# Fitting a minibinder to subtilisin inhibitor 1

The surface this binder covers on subtilisin inhibitor 1, a protein from the grass family, consists of one face of a helix, the strands beside it and neighbouring loops. It is rich in alanine, threonine, valine and proline.

Target sequence: MDVSMSFKANKKSPAPPSHEKSSWPELVGVQATLAATAIAHDRPDVAVEVLPPGAFLVPGANPKRVRVFINGHGAVAKTPRVG

Starting binder, 94 residues: SAEERLKEELKDLKDFLEDYKKDPGDEKTYPETGISYKQMELWIYGITFFVQLEQYVKDKDFKKEAYQFLIEVAQAAGDKAFEEFVKKELEKLQ

Computed backbone of the complex, before any changes:
């Protein structure tokens, strides 16, 4: 692992893309369009899956997926995370 | 390819909007907002399609067509922020 790359990304630069970012607690309460776009920008390798209230989830983690749970107002209801 | 899949999905999204216009499903709603389950499905479909279009599509002509249609989806779903966001992306292509 390249320590100097990790140091630069984490300390001095507002670098929206992060190859290692796996959760987005800052997006809770954000409108779904903005949140899904931000996730796709940060992790272009993941599929963003937006889910309505009460959606049934098939068990199993997927390292190339981020589920975005929205409330009835269309805002992110819980921390989106890879899995 | 993801672009070929999205071209097929645009057809499906168009069919969904037409069905929604004929039958909005107002009998099945979320109690806190009164939004129908069909309206929520249309909205989620539109947002998901938009994000995938931005992630995977380079064909400008297809993007223009898809964005023009997504403005209609945003209007039908009642999401002005989504509508304005798509309009700005469309302007970047013109």
């Amino acid at each position: 692992m390249d320590v100097s790359m990790s140091f630069k990304a984490n300390k001095k630069s507002p670098a929206p893309p992060s190859h290692e970012k796996s959760s987005w607690p800052e997006l809770v309460g954000v409108q779904a369009t903005l949140a899904a776009t931000a996730i796709a920008h940060d992790r272009p390798d993941v599929a963003v899956e937006v889910l309505p209230p009460g959606a049934f989830l098939v068990p199993g983690a997927n390292p190339k997926r981020v589920r975005v749970f929205i409330n009835g107002h269309g805002a992110v209801a819980k921390t989106p995370r890879v899995g | 390819s993801a672009e070929e899949r999205l071209k097929e999905e645009l057809k499906d999204l168009k069919d969904f909007l037409e069905d929604y216009k004929k039958d909005p499903g107002d009998e099945k709603t979320y109690p806190e907002t009164g939004i129908s389950y069909k309206q929520m499905e249309l909205w989620i479909y539109g947002i998901t399609f938009f994000v995938q279009l931005e992630q995977y599509v380079k064909d400008k002509d297809f993007k223009k067509e898809a964005y023009q249609f997504l403005i209609e989806v945003a209007q039908a779903a009642g999401d002005k922020a989504f509508e304005e966001f798509v309009k700005k992306e469309l302007e970047k292509l013109q």

The binder's helix 2 lies across this surface, while its helix 4 meets target T33, L34 and T37. Every structure and outcome here comes from computational prediction, with no binding measured. Each mutant is built from and compared with the reference, the best design up to that point. Residues belong to the binder unless marked as the target's.

## 1. F82L

Q: What happens when F82L puts a smaller hydrophobic side chain in helix 4?

A: Predicted affinity increases greatly, and this mutant becomes the reference. Leucine rests against target T33 just as phenylalanine does. The gains appear in a binder loop, where E32 reaches target G72 and H73, and the binder's own T33 hydrogen-bonds to the backbone of target G72. Removing the ring may let the whole binder settle more comfortably.

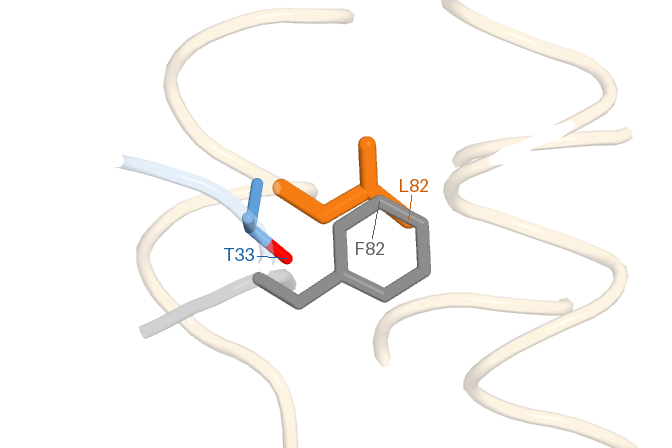
F82L beside target T33, with the old side chain gray, the new one orange and the target blue. The close-ups each come from a single predicted structure, whose polar contacts are dashed; the text follows the consensus of the predictions, so the two can differ.

## 2. F85Y

Q: One turn along, what does the hydroxyl added by F85Y do?

A: The mutant ranks lower, so F85 stays. Phenylalanine touches target T33, L34 and T37, whereas tyrosine keeps only the last two. E32 also leaves target G72, although M40 and W43 gain contacts. A polar tip may be awkward to fit against this part of the target helix.

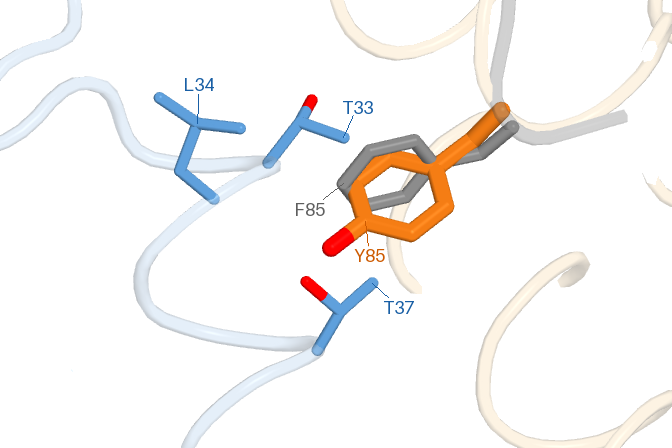
F85Y with target T33, L34 and T37.

## 3. V51A+Q55Y

Q: How does V51A+Q55Y fare, shrinking one helix 2 residue and enlarging another?

A: It is expected to be a much weaker binder and is dropped. In the reference, V51 sits against target A36 and V48, and Q55 hydrogen-bonds to the backbone of target P44 and V46. The mutant cannot be placed reliably on the target. Lost packing or the missing amide could be responsible, but the pair does not separate them.

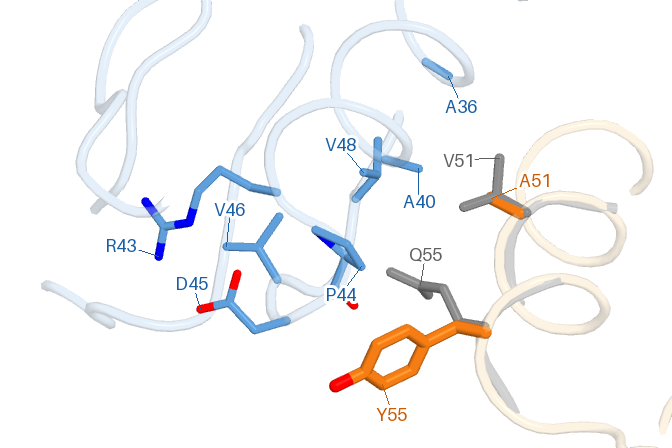
V51A+Q55Y laid onto the reference pose, near target A36, P44, V46 and V48.

## 4. I44A

Q: What follows when I44A trims a side chain in the middle of helix 2?

A: The mutant ranks higher and takes over as the reference. Isoleucine contacts target V50, P52 and I70, while alanine contacts target V50, L51 and P52. Around it, M40 reaches target I70, I47 meets target V50, and T48 hydrogen-bonds to that valine's backbone. A lone methyl group probably lets the helix approach the strand, bringing its neighbours into play.

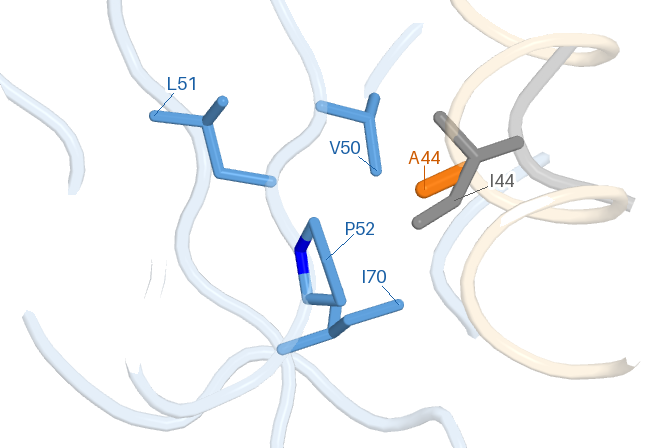
I44A among target V50, L51, P52 and I70.

## 5. I47R+V51Y

Q: Suppose I47R+V51Y brings a charge and a ring to helix 2. What then?

A: Predicted affinity decreases sharply, and the reference stands. I47 normally lies against target A32, T33 and V50, and V51 against target A36 and V48. No dependable binding arrangement emerges for the mutant. This largely nonpolar patch may lack room for big, polar-tipped side chains, though neither replacement can be blamed alone.

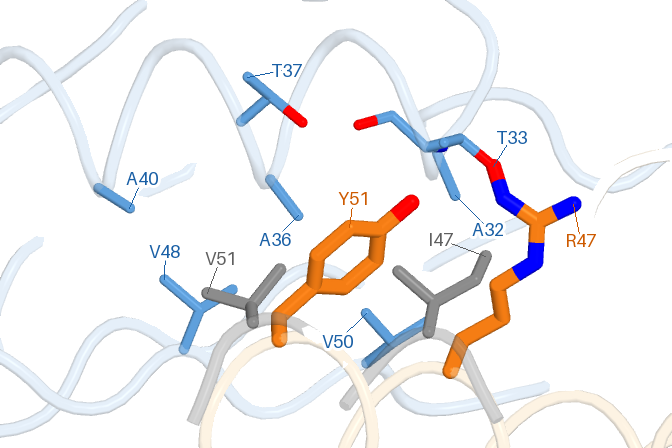
I47R+V51Y with target A32, T33, A36, V48 and V50.

## 6. V51A+Q52E

Q: Where does V51A+Q52E, another helix 2 pair, land?

A: It ranks far lower and is discarded. A51 gives up target A36 and only grazes target V48. The hydrogen bond from Q52 to the backbone of target V48 also goes, as charged glutamate lacks the amide's donor and finds no lasting partner. V51A has now featured in two large losses, which casts suspicion on it without isolating it.

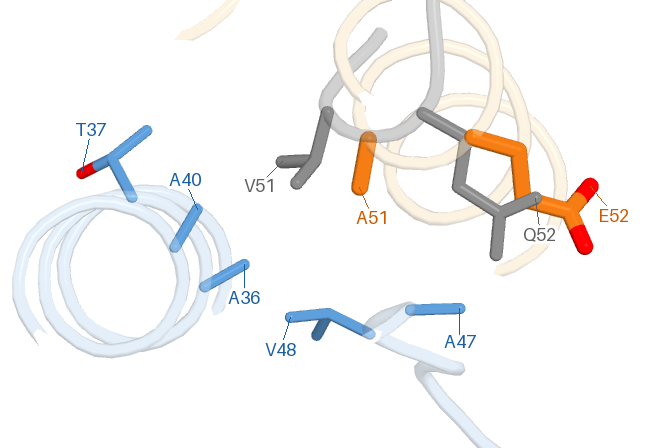
V51A+Q52E near target A36, A47 and V48.

## 7. Q52Y

Q: And if position 52 changes alone, through Q52Y?

A: This mutant is expected to be a weaker binder and is not kept. Tyrosine loses the bond to the backbone of target V48 and makes no stable contact in return. Q55 also loses its bond to the backbone of target P44, suggesting that the ring unsettles this end of helix 2.

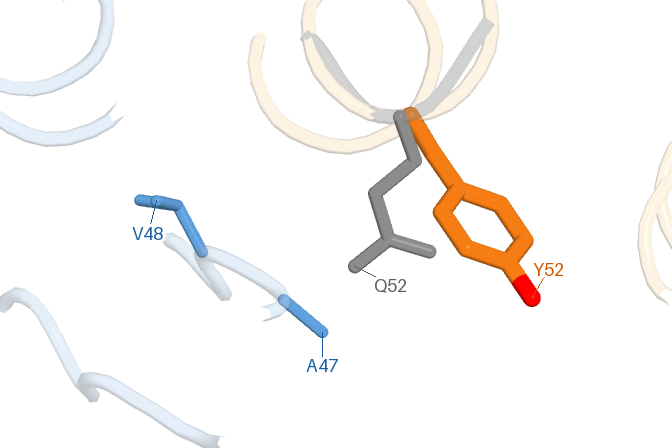
Q52Y beside target A47 and V48.

## 8. Q52A

Q: What about a small side chain there, with Q52A?

A: Predicted affinity is essentially unchanged, and the reference keeps Q52. Alanine also gives up the bond to target V48, so that bond appears to be worth little. The cost of tyrosine therefore more likely comes from what it adds than from what it removes.

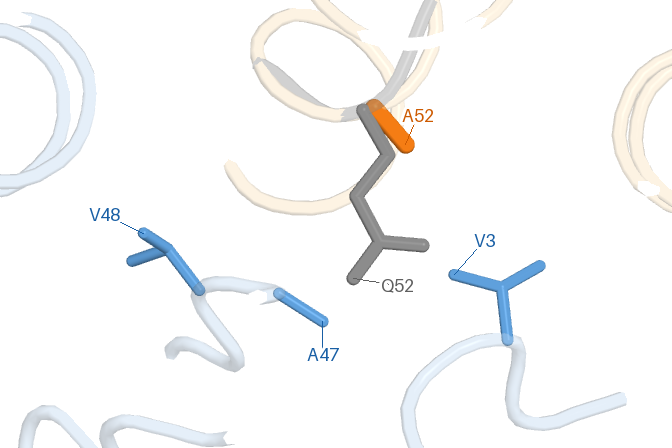
Q52A with target V3, A47 and V48.

## 9. I47T

Q: How does helix 2 respond to the shorter, more polar side chain of I47T?

A: Predicted affinity decreases, so I47 remains. Threonine holds on to target T33 and V50 but no longer reaches target A32. Other contacts go too: M40 with target P52, V51 with target V48, and D79 with target Q31. Isoleucine seems to supply the nonpolar bulk needed between the target's helix and strand.

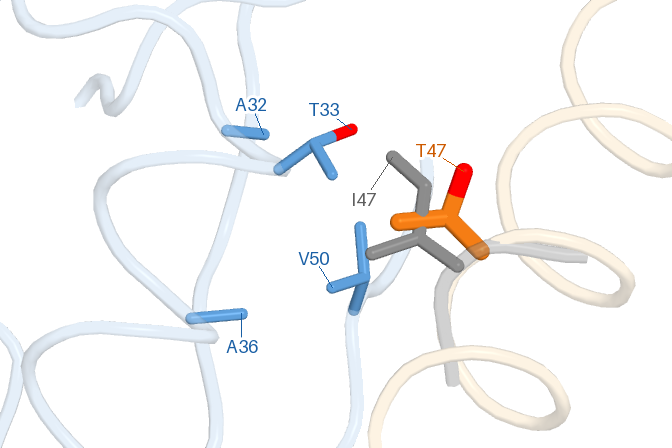
I47T among target A32, T33, A36 and V50.

## 10. M40K+Y56W

Q: What comes of M40K+Y56W, toward opposite ends of helix 2?

A: The mutant ranks far lower, and neither replacement is retained. In the reference, M40 lies against target P52, I70 and G72, and Y56 against target A47. The mutant's position on the target is uncertain. Burying lysine's charge on a nonpolar patch is a plausible cost, but the larger tryptophan may also contribute.

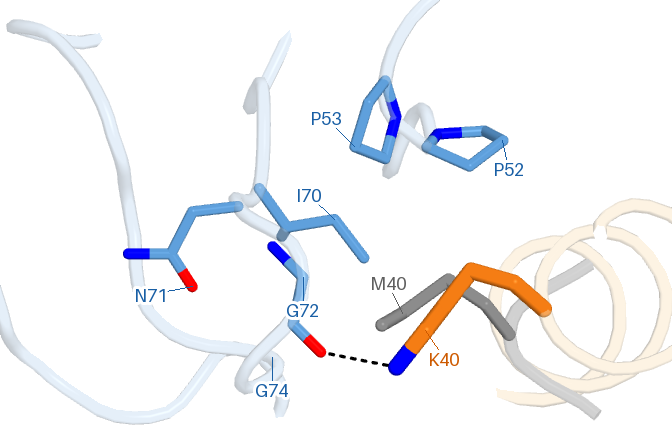
M40K near target P52, I70 and G72.

## 11. M40L+A81I

Q: What comes of M40L+A81I, which puts branched side chains in helices 2 and 4?

A: It is expected to be a stronger binder and becomes the reference. L40 keeps target P52 and I70, exchanging target G72 for P53 and N71. Where A81 touches only target T33, I81 also covers target Q31 and L34. Y37 now lies on target P52 and P53 and hydrogen-bonds to the latter's backbone, while Y30, W43 and Q55 each lose a contact. Fuller packing at either site could explain the gain.

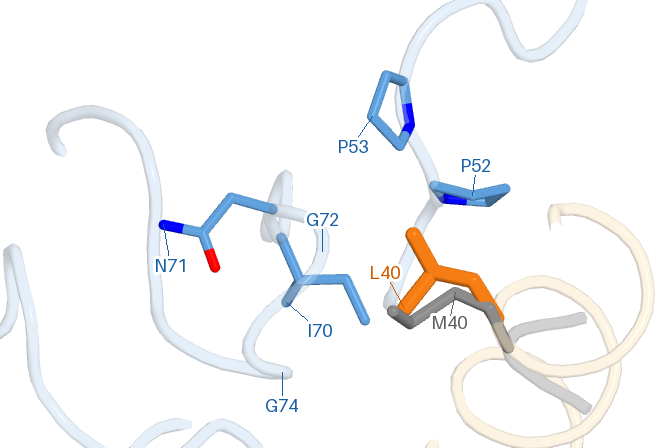
M40L with target P52, P53, I70 and N71.

## 12. A44F

Q: Back in the middle of helix 2, what is the effect of A44F?

A: Predicted affinity decreases steeply, and A44 stays. The ring adds target P52 and I70 to alanine's contacts with target V50 and L51, and F50 gains target T37. However, Y37 loses its whole hold on target P52 and P53. The ring probably acts as a wedge, touching more while displacing a neighbour.

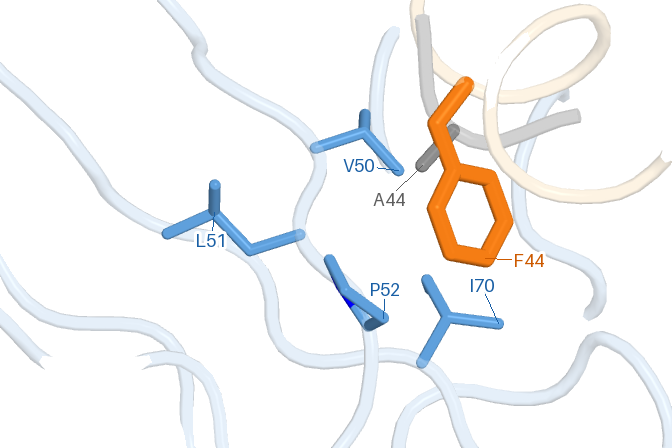
A44F against target V50, L51, P52 and I70.

## 13. V51I

Q: What does one extra carbon do in V51I?

A: The mutant ranks about level, and V51 is retained. Isoleucine preserves the contacts with target A36 and V48 and adds target T37. The site apparently accepts a slightly larger branched side chain without rewarding it.

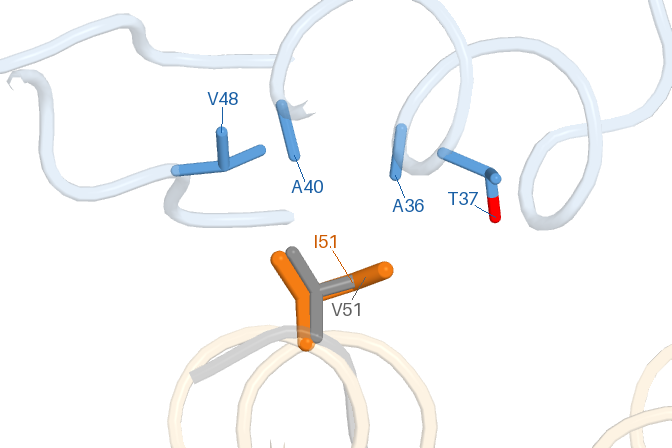
V51I with target A36, T37, A40 and V48.

## 14. A44V

Q: How does an intermediate size fare at position 44, with A44V?

A: It ranks lower and is set aside. Valine keeps target V50 and L51 and adds target P52 and I70, but L40 loses target N71. With isoleucine, phenylalanine and valine all trailing alanine, the likely lesson is that close approach of the helix matters more than this residue's own contacts.

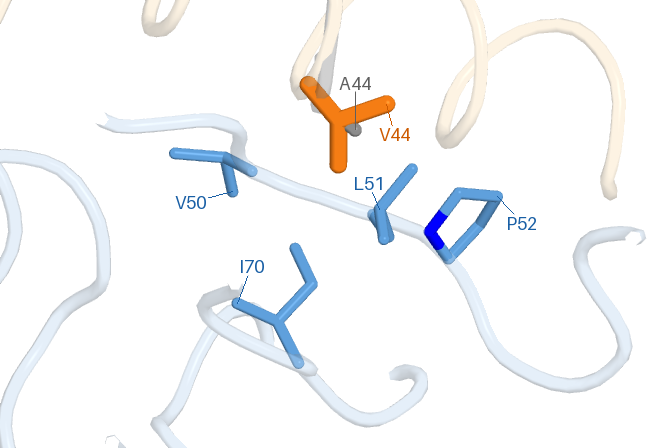
A44V beside target V50, L51, P52 and I70.

## 15. Y37R+L82F

Q: What if Y37R+L82F takes a ring from helix 2 and returns one to helix 4?

A: A weaker binder is expected, so the reference holds. Arginine maintains tyrosine's contact with target P52 and its bond to the backbone of target P53, but stops packing against that second proline. F82 still touches target T33, while I81 loses it, and E41 gains target P52. The first mutant makes F82 a suspect, though Y37R may share the cost.

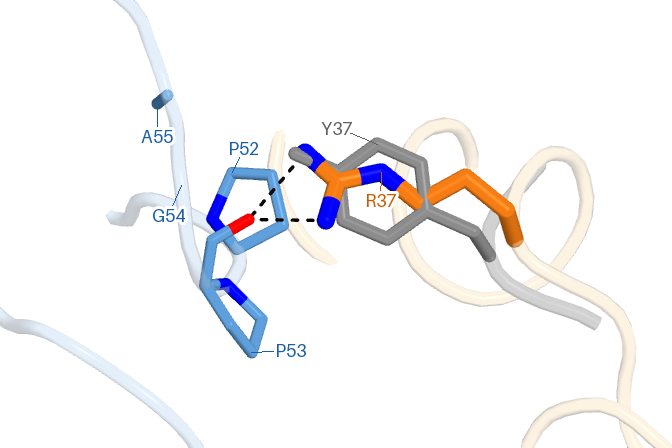
Y37R near target P52, P53, G54 and A55.

## 16. A44N

Q: What happens with a polar residue at position 44, as in A44N?

A: The mutant ranks far lower, and alanine again stays. Asparagine touches the same target residues, V50 and L51, but Y37 lets go of target P52 and P53 as Y30 moves onto the latter. Besides being larger, the amide probably sheds water without gaining a hydrogen bond to the target.

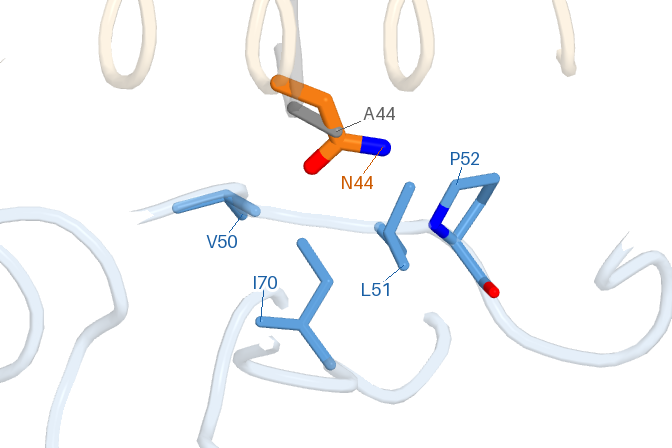
A44N among target V50, L51, P52 and I70.

## 17. L82V

Q: Where does shrinking position 82 further, with L82V, lead?

A: Predicted affinity decreases, and L82 is kept. Valine still meets target T33, but D79 loses its hydrogen bond to target Q31, and F85 leaves target T33 and L34. Being shorter and less suited to helices, valine may shift helix 4. Leucine looks the best fit of the three residues tried.

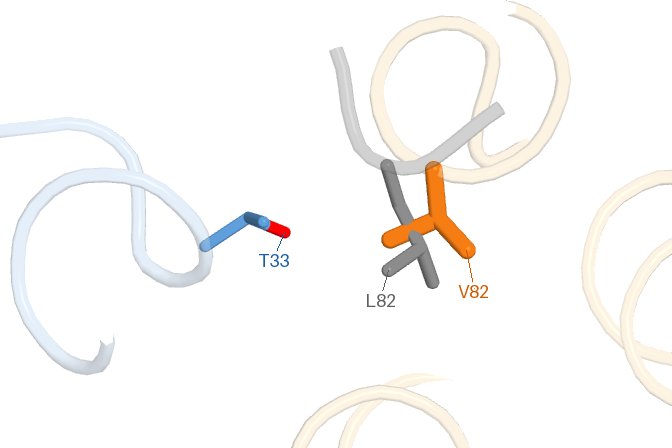
L82V beside target T33.

## 18. F85L

Q: How does F85L, swapping a helix 4 ring for leucine, compare?

A: It ranks about the same, leaving F85 in place. Leucine only brushes target T33 and T37 and loses target L34. The contacts do not explain why this costs so little.

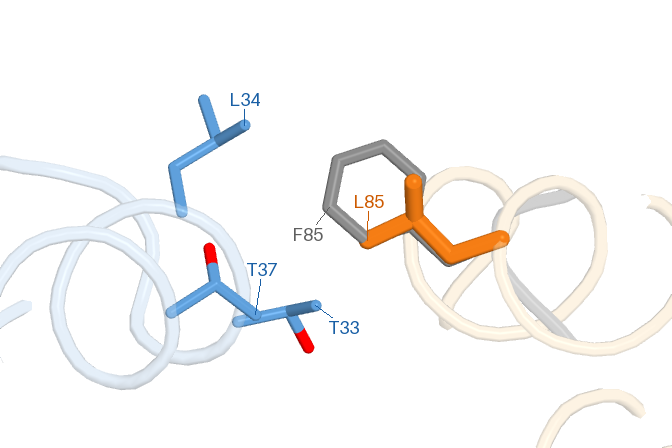
F85L with target T33, L34 and T37.

## 19. E32A

Q: What does removing a loop charge through E32A do?

A: Predicted affinity hardly moves, and E32 stays. Glutamate hydrogen-bonds to target H73, which alanine scarcely reaches. Water may compete well for such a bond, leaving little net benefit.

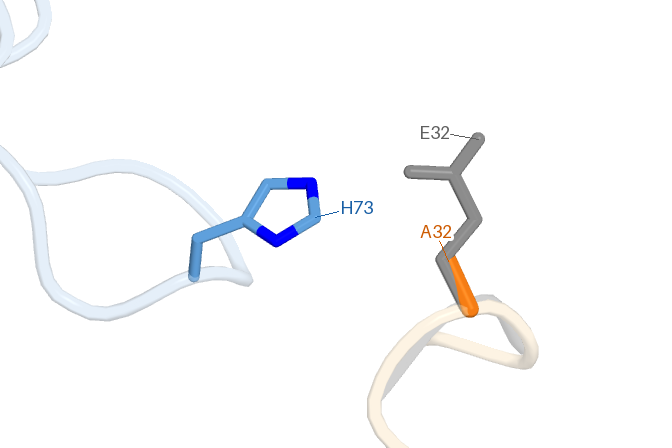
E32A beside target H73.

## What this target wants

The best design overall is mutant 11, carrying M40L+I44A+A81I+L82 in place of the starting residues, the last from F82L. It ranks far higher than the start, and its interface is predicted with confidence.

Final sequence: SAEERLKEELKDLKDFLEDYKKDPGDEKTYPETGISYKQLELWAYGITFFVQLEQYVKDKDFKKEAYQFLIEVAQAAGDKILEEFVKKELEKLQ

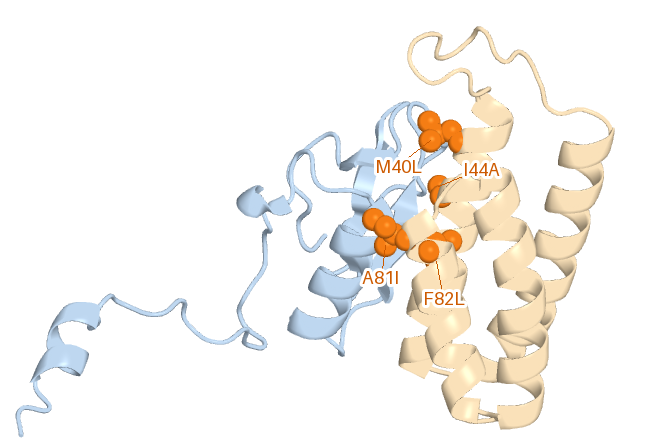
The whole final complex, with the target pale blue, the binder pale orange and the side chains that differ from the start as orange spheres.

The predictions favor a binder whose helix 2 lies close against the target strand from V48 to L51. The clearest preference is for alanine at position 44, since every larger residue tried there ranks lower. Around it, they favor medium-sized nonpolar side chains: isoleucine at 47 and valine or isoleucine at 51. On helix 4, leucine at 82 suits target T33 better than phenylalanine or valine does. L40 and I81 are favored as a pair, and their arrival brings Y37 onto target P52 and P53.

The hydrogen bonds from E32 and Q52 and the ring of F85 each appear dispensable. The predictions argue against bulk or an amide at 44, threonine at 47, and tyrosine at 52 or 85. Charge at 40 or 47, and alanine or tyrosine at 51, also look risky, although that evidence comes only from paired replacements.